# Fitting a helical minibinder to a Jeotgalibacillus glyoxalase

The site on this Jeotgalibacillus glyoxalase poses a problem of mixed chemistry. Proline-rich loops and aromatic rings lie among arginines, glutamates and exposed backbone groups, so a binder must cover nonpolar surface without stranding the polar groups beside it. The candidate is a 69-residue helical minibinder.

Target sequence: MSFRIEGIDHVHITAPEGSEDEARRFYGDLLGMIEVPKPEVFQHNGGCWFQFGNQQVHIGMLEPFQAPRKVHTAFMVKNLHALRTRLEELPYPVQEEAPIPGRTRFFVRDPFGNKIEFLEYDA

Starting binder: GYSREELEKLIEEFEKKHRRLVERIPSLFSTMKSQVRYLKQVFLDFANIDPTEEISKIIEELLEELLKR

All structures and outcomes here are model predictions, and none is an experimental measurement. Each step makes substitutions in the incumbent, the best binder so far, and is judged against it.

## Step 1: Y38→I

Binder Y38, on helix 3, packs against target Y92, R109 and P111 and hydrogen-bonds to the R109 backbone. With Y38→I in place, the binder is predicted to bind far worse. No reliable pose emerges. Isoleucine probably cannot cover the same surface, and it has no hydroxyl to offer.

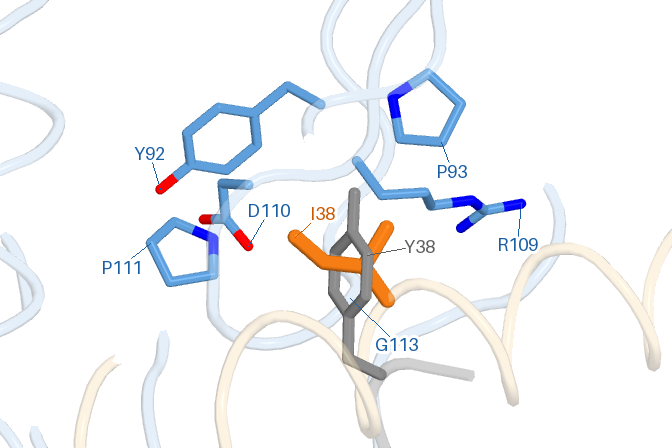
Y38→I near target Y92, R109 and P111, with the old side chain gray, the new one orange and target residues blue. Only one of the repeated predictions is pictured each time, with dashes for its possible hydrogen bonds; some don't hold up in repeat predictions, and the text doesn't count them.

## Step 2: Y38→V

Y38→V replaces the same tyrosine, which lies against target Y92, R109 and P111. The predicted grip loosens sharply, and the binder's placement is uncertain. Valine is smaller still and likely leaves the ring's space unfilled.

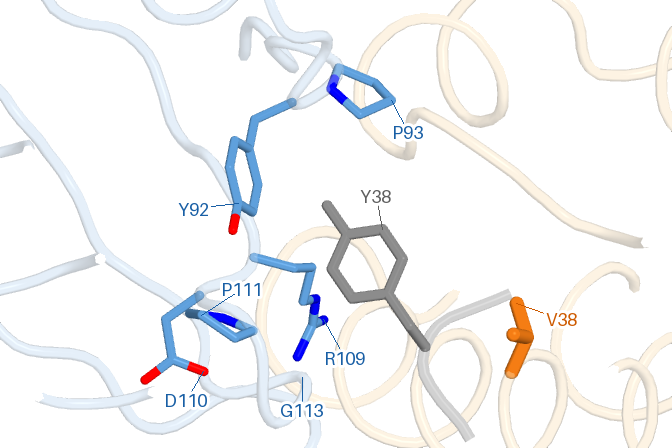
Y38→V overlaid on the earlier pose, near target Y92, R109 and P111.

## Step 3: L28→F

Binder L28, on helix 2, only grazes target L90 and P91. Placed in the incumbent, L28→F shifts predicted binding unfavorably. There is no dependable pose to inspect, but a rigid ring may fit this margin poorly.

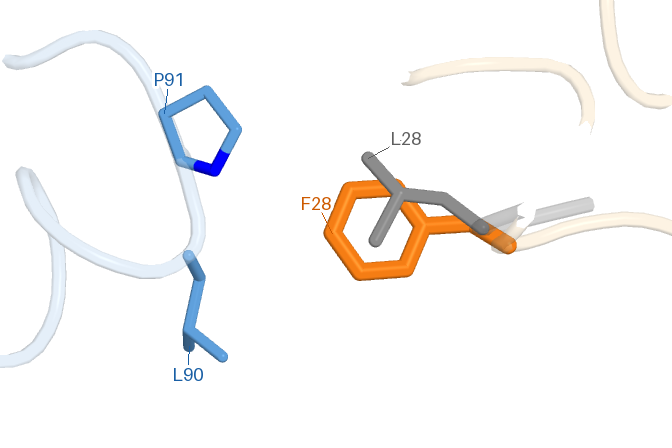
L28→F overlaid on the earlier pose, near target L90 and P91.

## Step 4: R20→K/D45→Q

Binder R20, on helix 2, hydrogen-bonds to the backbone of target E88 and E89 and rests on P91. Binder D45, on helix 3, forms salt bridges with target R69 and R109. With both replaced, computed binding is far worse and the pose is unresolved. Losing the negative charge is a plausible cause, though the two effects cannot be separated.

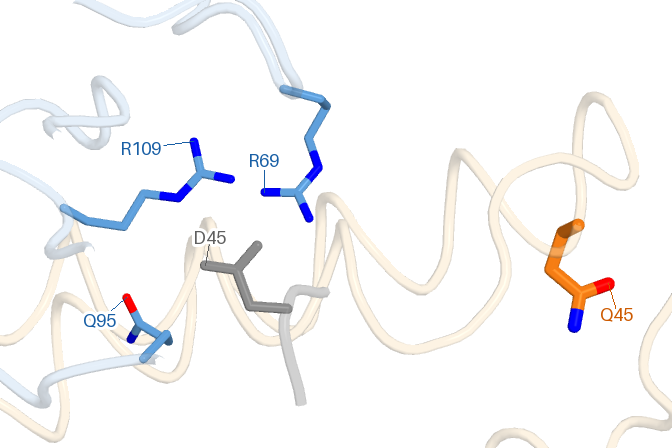
D45→Q overlaid on the earlier pose, near target R69 and R109.

## Step 5: D45→F

D45→F alone changes the binder's salt-bridge partner for target R69 and R109. The modelled grip weakens greatly, with no trustworthy pose. A phenyl ring cannot balance the arginines' charge, which suggests that the carboxylate is important.

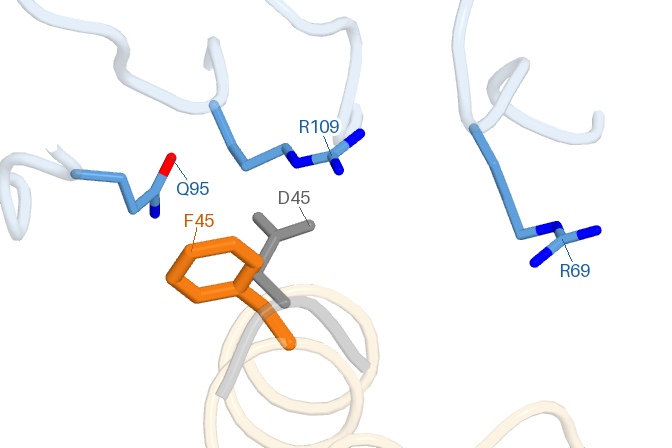
D45→F near target R69 and R109.

## Step 6: R37→K

Binder R37, on helix 3, packs against target P16 and F65. R37→K moves predicted binding strongly in the wrong direction and leaves the pose uncertain. Since the charge is kept, shape may be the issue: arginine's flat guanidinium can lie against rings in a way that lysine's amine cannot.

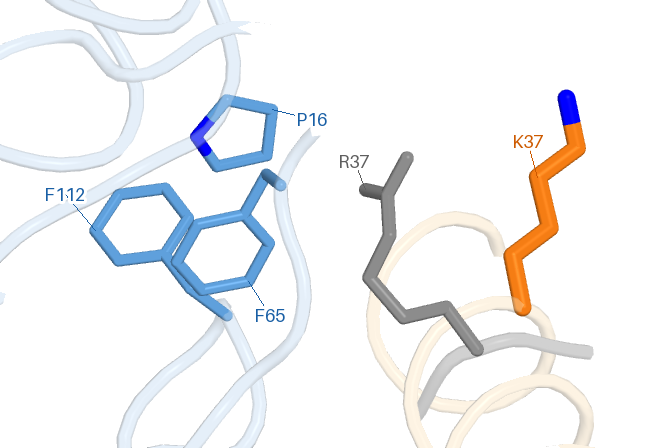
R37→K overlaid on the earlier pose, near target P16 and F65.

## Step 7: R20→Y

Binder R20 touches target P91 and bonds to the backbone of E88 and E89, near the end of a target helix. With R20→Y, the binder is expected to bind worse. No firm pose results. Exposed carbonyls at a helix end generally suit a positive hydrogen-bond donor, and tyrosine is neutral.

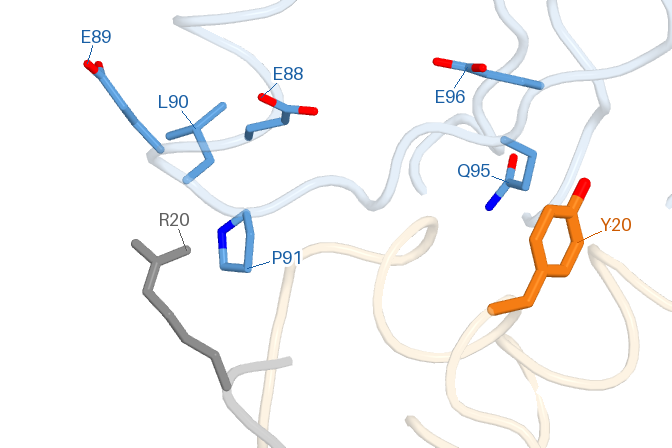
R20→Y overlaid on the earlier pose, near target E88, E89 and P91.

## Step 8: Y38→L

Y38→L returns to the binder ring that contacts target Y92, R109 and P111. The predicted hold slackens severely, again without a reliable pose. Leucine lacks the β-branch of isoleucine and valine, so their shared loss more likely reflects the missing ring, its hydroxyl, or both.

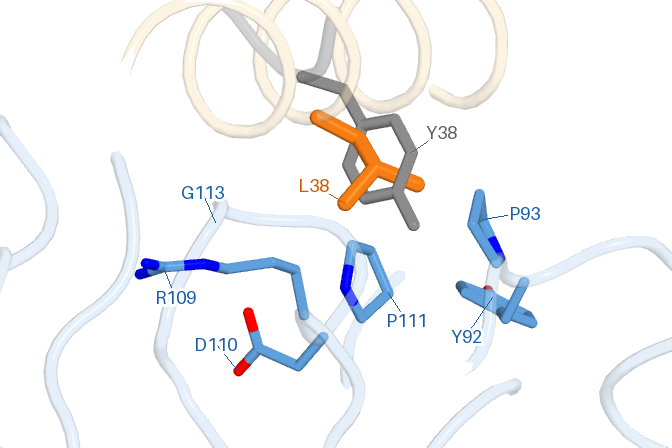
Y38→L near target Y92, R109 and P111.

## Step 9: L21→I/D45→H

Binder L21, on helix 2, rests on target P93, while binder D45 pairs with target R69 and R109. Together, these substitutions shift computed binding far downward, and no pose is secure. Removing the acid could suffice, as step 5 suggests, so the effect of I21 is unknown.

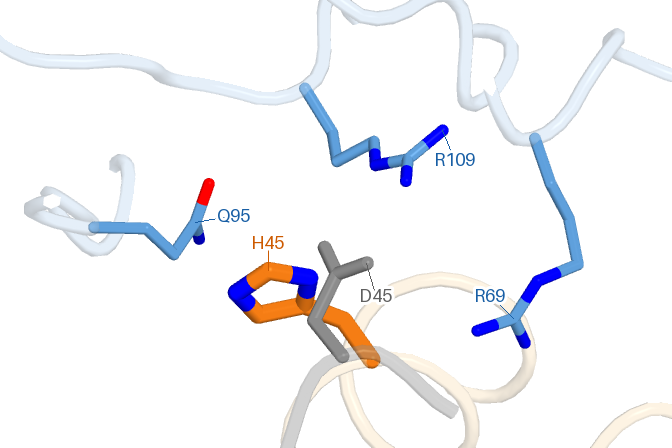
D45→H near target R69 and R109.

## Step 10: L28→M

Binder L28 makes only glancing contact with target L90 and P91. With L28→M in place, the binder is predicted to bind better. M28 packs against target P91 and Y92. Its slender, flexible chain probably reaches surface that leucine misses, without phenylalanine's rigid bulk. This variant becomes the incumbent.

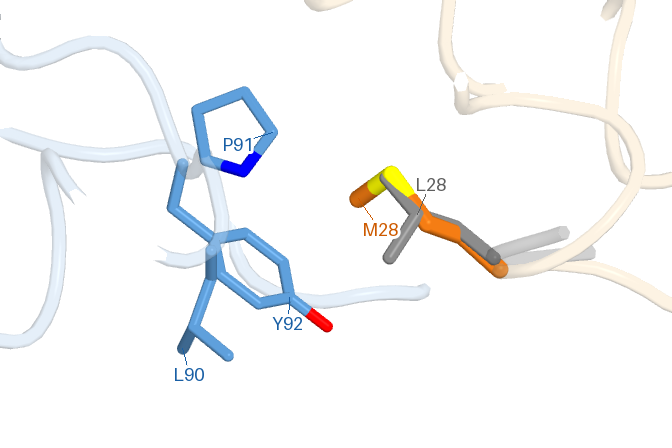
L28→M near target L90, P91 and Y92.

## Step 11: L44→V

Binder L44, on helix 3, packs against target R69. L44→V loosens the modelled grip considerably. V44 hardly reaches R69, and binder Q41 loses its hydrogen bonds to that arginine, although the backbone of binder I49 gains one. Leucine may hold R69 where its polar partners can meet it.

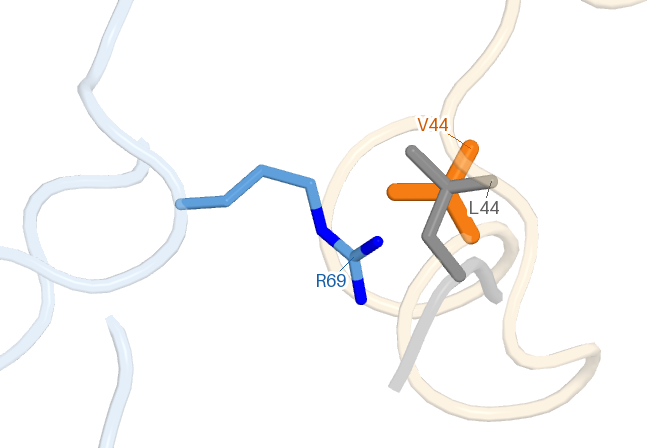
L44→V near target R69.

## Step 12: S34→A/S56→E

Neither binder S34, on helix 3, nor S56, on helix 4, has a steady target contact. Placed in the incumbent, the pair shifts predicted binding favorably. A34 still makes no steady contact, and E56 only brushes target Q66, so the contacts do not explain the gain. Both new residues favor helices more than serine does, which might help, but neither can be credited alone. Both are carried forward.

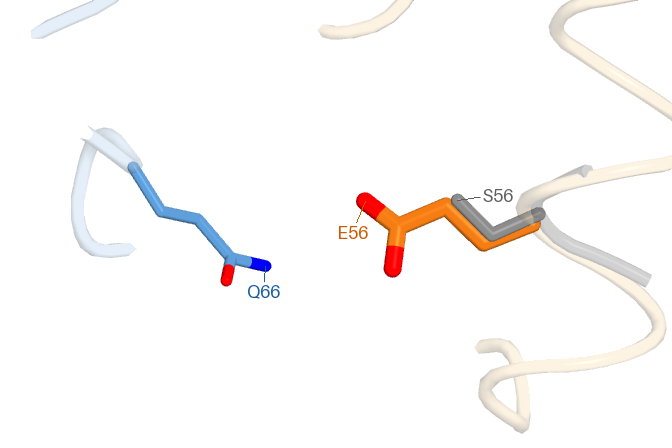
S56→E near target Q66.

## Step 13: F29→L

Binder F29, in the loop after helix 2, packs against target P111. With F29→L, computed binding is better. L29 just skims target E22 and P111, and binder L21 loses a contact with target P91. Reduced packing does not explain an improvement, though a smaller side chain may let the loop settle more easily. L29 joins the incumbent.

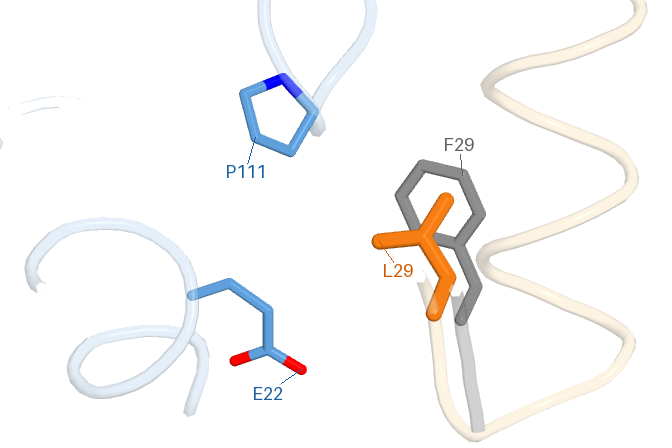
F29→L near target E22 and P111.

## Step 14: R37→M/D45→Y

Binder R37 lies against target P16 and F65, and binder D45 bridges target R69 and R109. Replacing both greatly weakens the predicted grip. M37 has no steady contact, while Y45 packs on target Q95 and bonds to the E96 backbone. Contacts of binder R20, R24 and Y38 also change. The new interactions apparently cannot repay the lost packing and salt bridges.

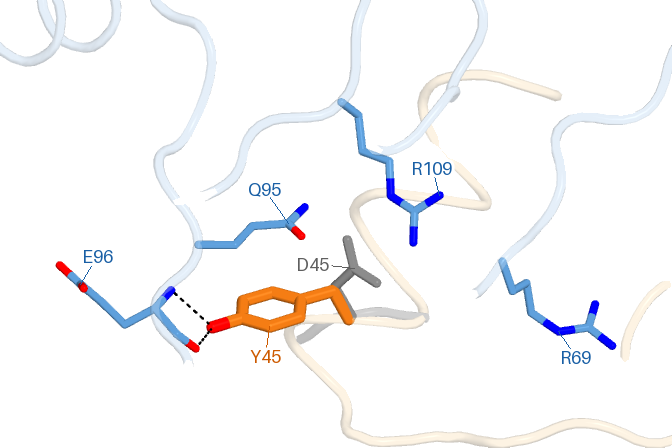
D45→Y near target R69, Q95, E96 and R109.

## Step 15: R20→K/V42→Q

Binder R20 engages target E88, E89 and P91, and binder V42, on helix 3, packs against target P93 and R109. The pair moves expected binding unfavorably. K20 keeps the arginine's contacts. Q42 retains P93 and hydrogen-bonds to target Q95 but gives up R109, and binder Q41 loses its bond to the target P68 backbone. Lost nonpolar packing may matter, though lysine could share the blame.

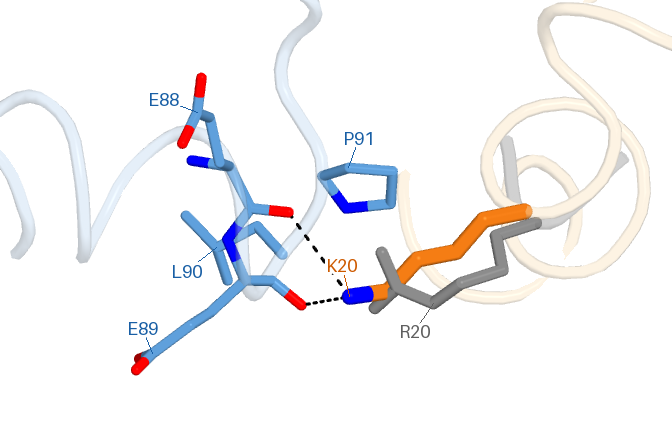
R20→K near target E88, E89 and P91.

## Step 16: L44→R

Binder L44 gives target R69 a neutral surface to lie on. With L44→R, the binder is predicted to bind far worse. R44 still packs against R69 but brings a like charge close, and binder Q41 loses its bonds to target P68 and R69. Repulsion probably disturbs the same network that valine fails to support.

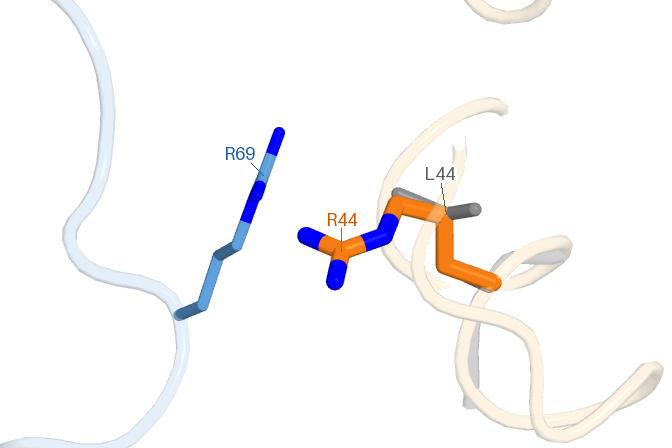
L44→R near target R69.

## Step 17: R20→K/L29→Y

Binder R20 bonds to the backbone of target E88 and E89, while binder L29 lightly touches target E22 and P111. Once both are altered, the computed grip is much looser. K20 keeps E89 and P91 but loses E88. Y29 packs on P111 and bonds to its backbone, and binder Q41 again loses target P68. A cost for aromatic bulk at 29 would agree with step 13, but it is not isolated here.

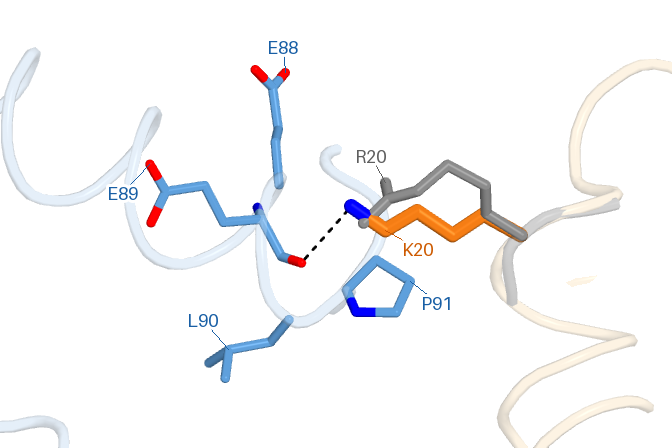
R20→K near target E88, E89 and P91.

## Step 18: E56→K

Binder E56 has only a faint contact with target Q66. In the incumbent, E56→K shifts predicted binding steeply downward, with no dependable pose. So light a contact does not account for this. The reversed charge may be unwelcome near an arginine-bearing site, or may unsettle the binder itself.

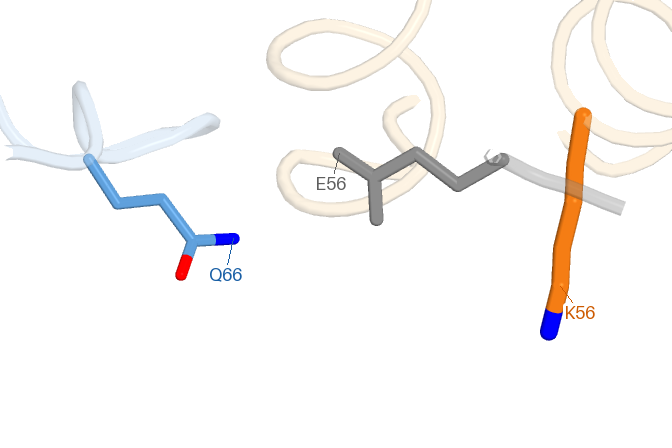
E56→K overlaid on the earlier pose, near target Q66.

## Step 19: Q41→N/E65→R

Binder Q41, on helix 3, hydrogen-bonds to target R69 and the backbone of A67, P68 and G113, and packs against A67, R109 and G113. Binder E65, on helix 4, has no steady contact. With both substitutions, modelled binding is worse. N41 keeps the R69 bonds and G113 packing but loses the rest, while R65 makes no steady contact. The shorter amide probably lacks reach, though the charge reversal may contribute.

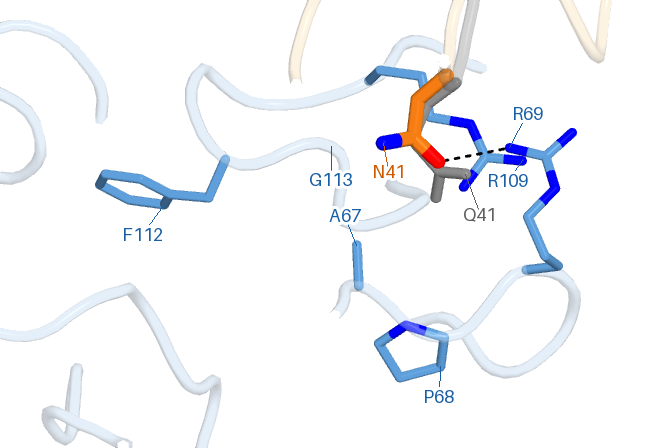
Q41→N near target A67, P68, R69, R109 and G113.

## The resulting binder

The best design comes from step 13 and carries L28→M/F29→L/S34→A/S56→E. It is predicted to bind far better than the starting binder, and its interface is modelled with confidence.

Final binder: GYSREELEKLIEEFEKKHRRLVERIPSMLSTMKAQVRYLKQVFLDFANIDPTEEIEKIIEELLEELLKR

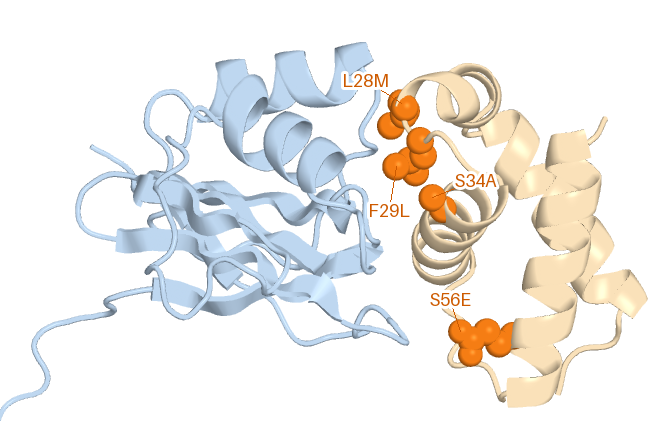
The final complex, with the target pale blue, the binder pale orange and side chains that differ from the start as orange spheres.

## What this target wants

The predictions favor a helix 3 that complements target R69 and R109. That means aspartate at binder 45 for the salt bridges, leucine at 44 against R69, and probably glutamine at 41 to reach the surrounding backbone. Tyrosine is favored at 38, against target Y92 and P111, and arginine at 37, against target P16 and F65. Binder V42 adds compact packing on target P93 and R109.

On helix 2, the predictions favor arginine at 20 for the target E88 and E89 backbone, and flexible methionine at 28 against target Y92. Binder H18, L21 and R24 complete the cover of the target's P91–P93 loop. Leucine is preferred to phenylalanine at 29, and A34 and E56 are supported as a pair.

The predictions disfavor removing the acid at 45, aliphatic replacements at 38, lysine at 37, a shorter side chain at 44, positive charge at 44 or 56, and phenylalanine at 28. New contacts alone are a poor guide, since several variants gain hydrogen bonds while their predicted binding declines.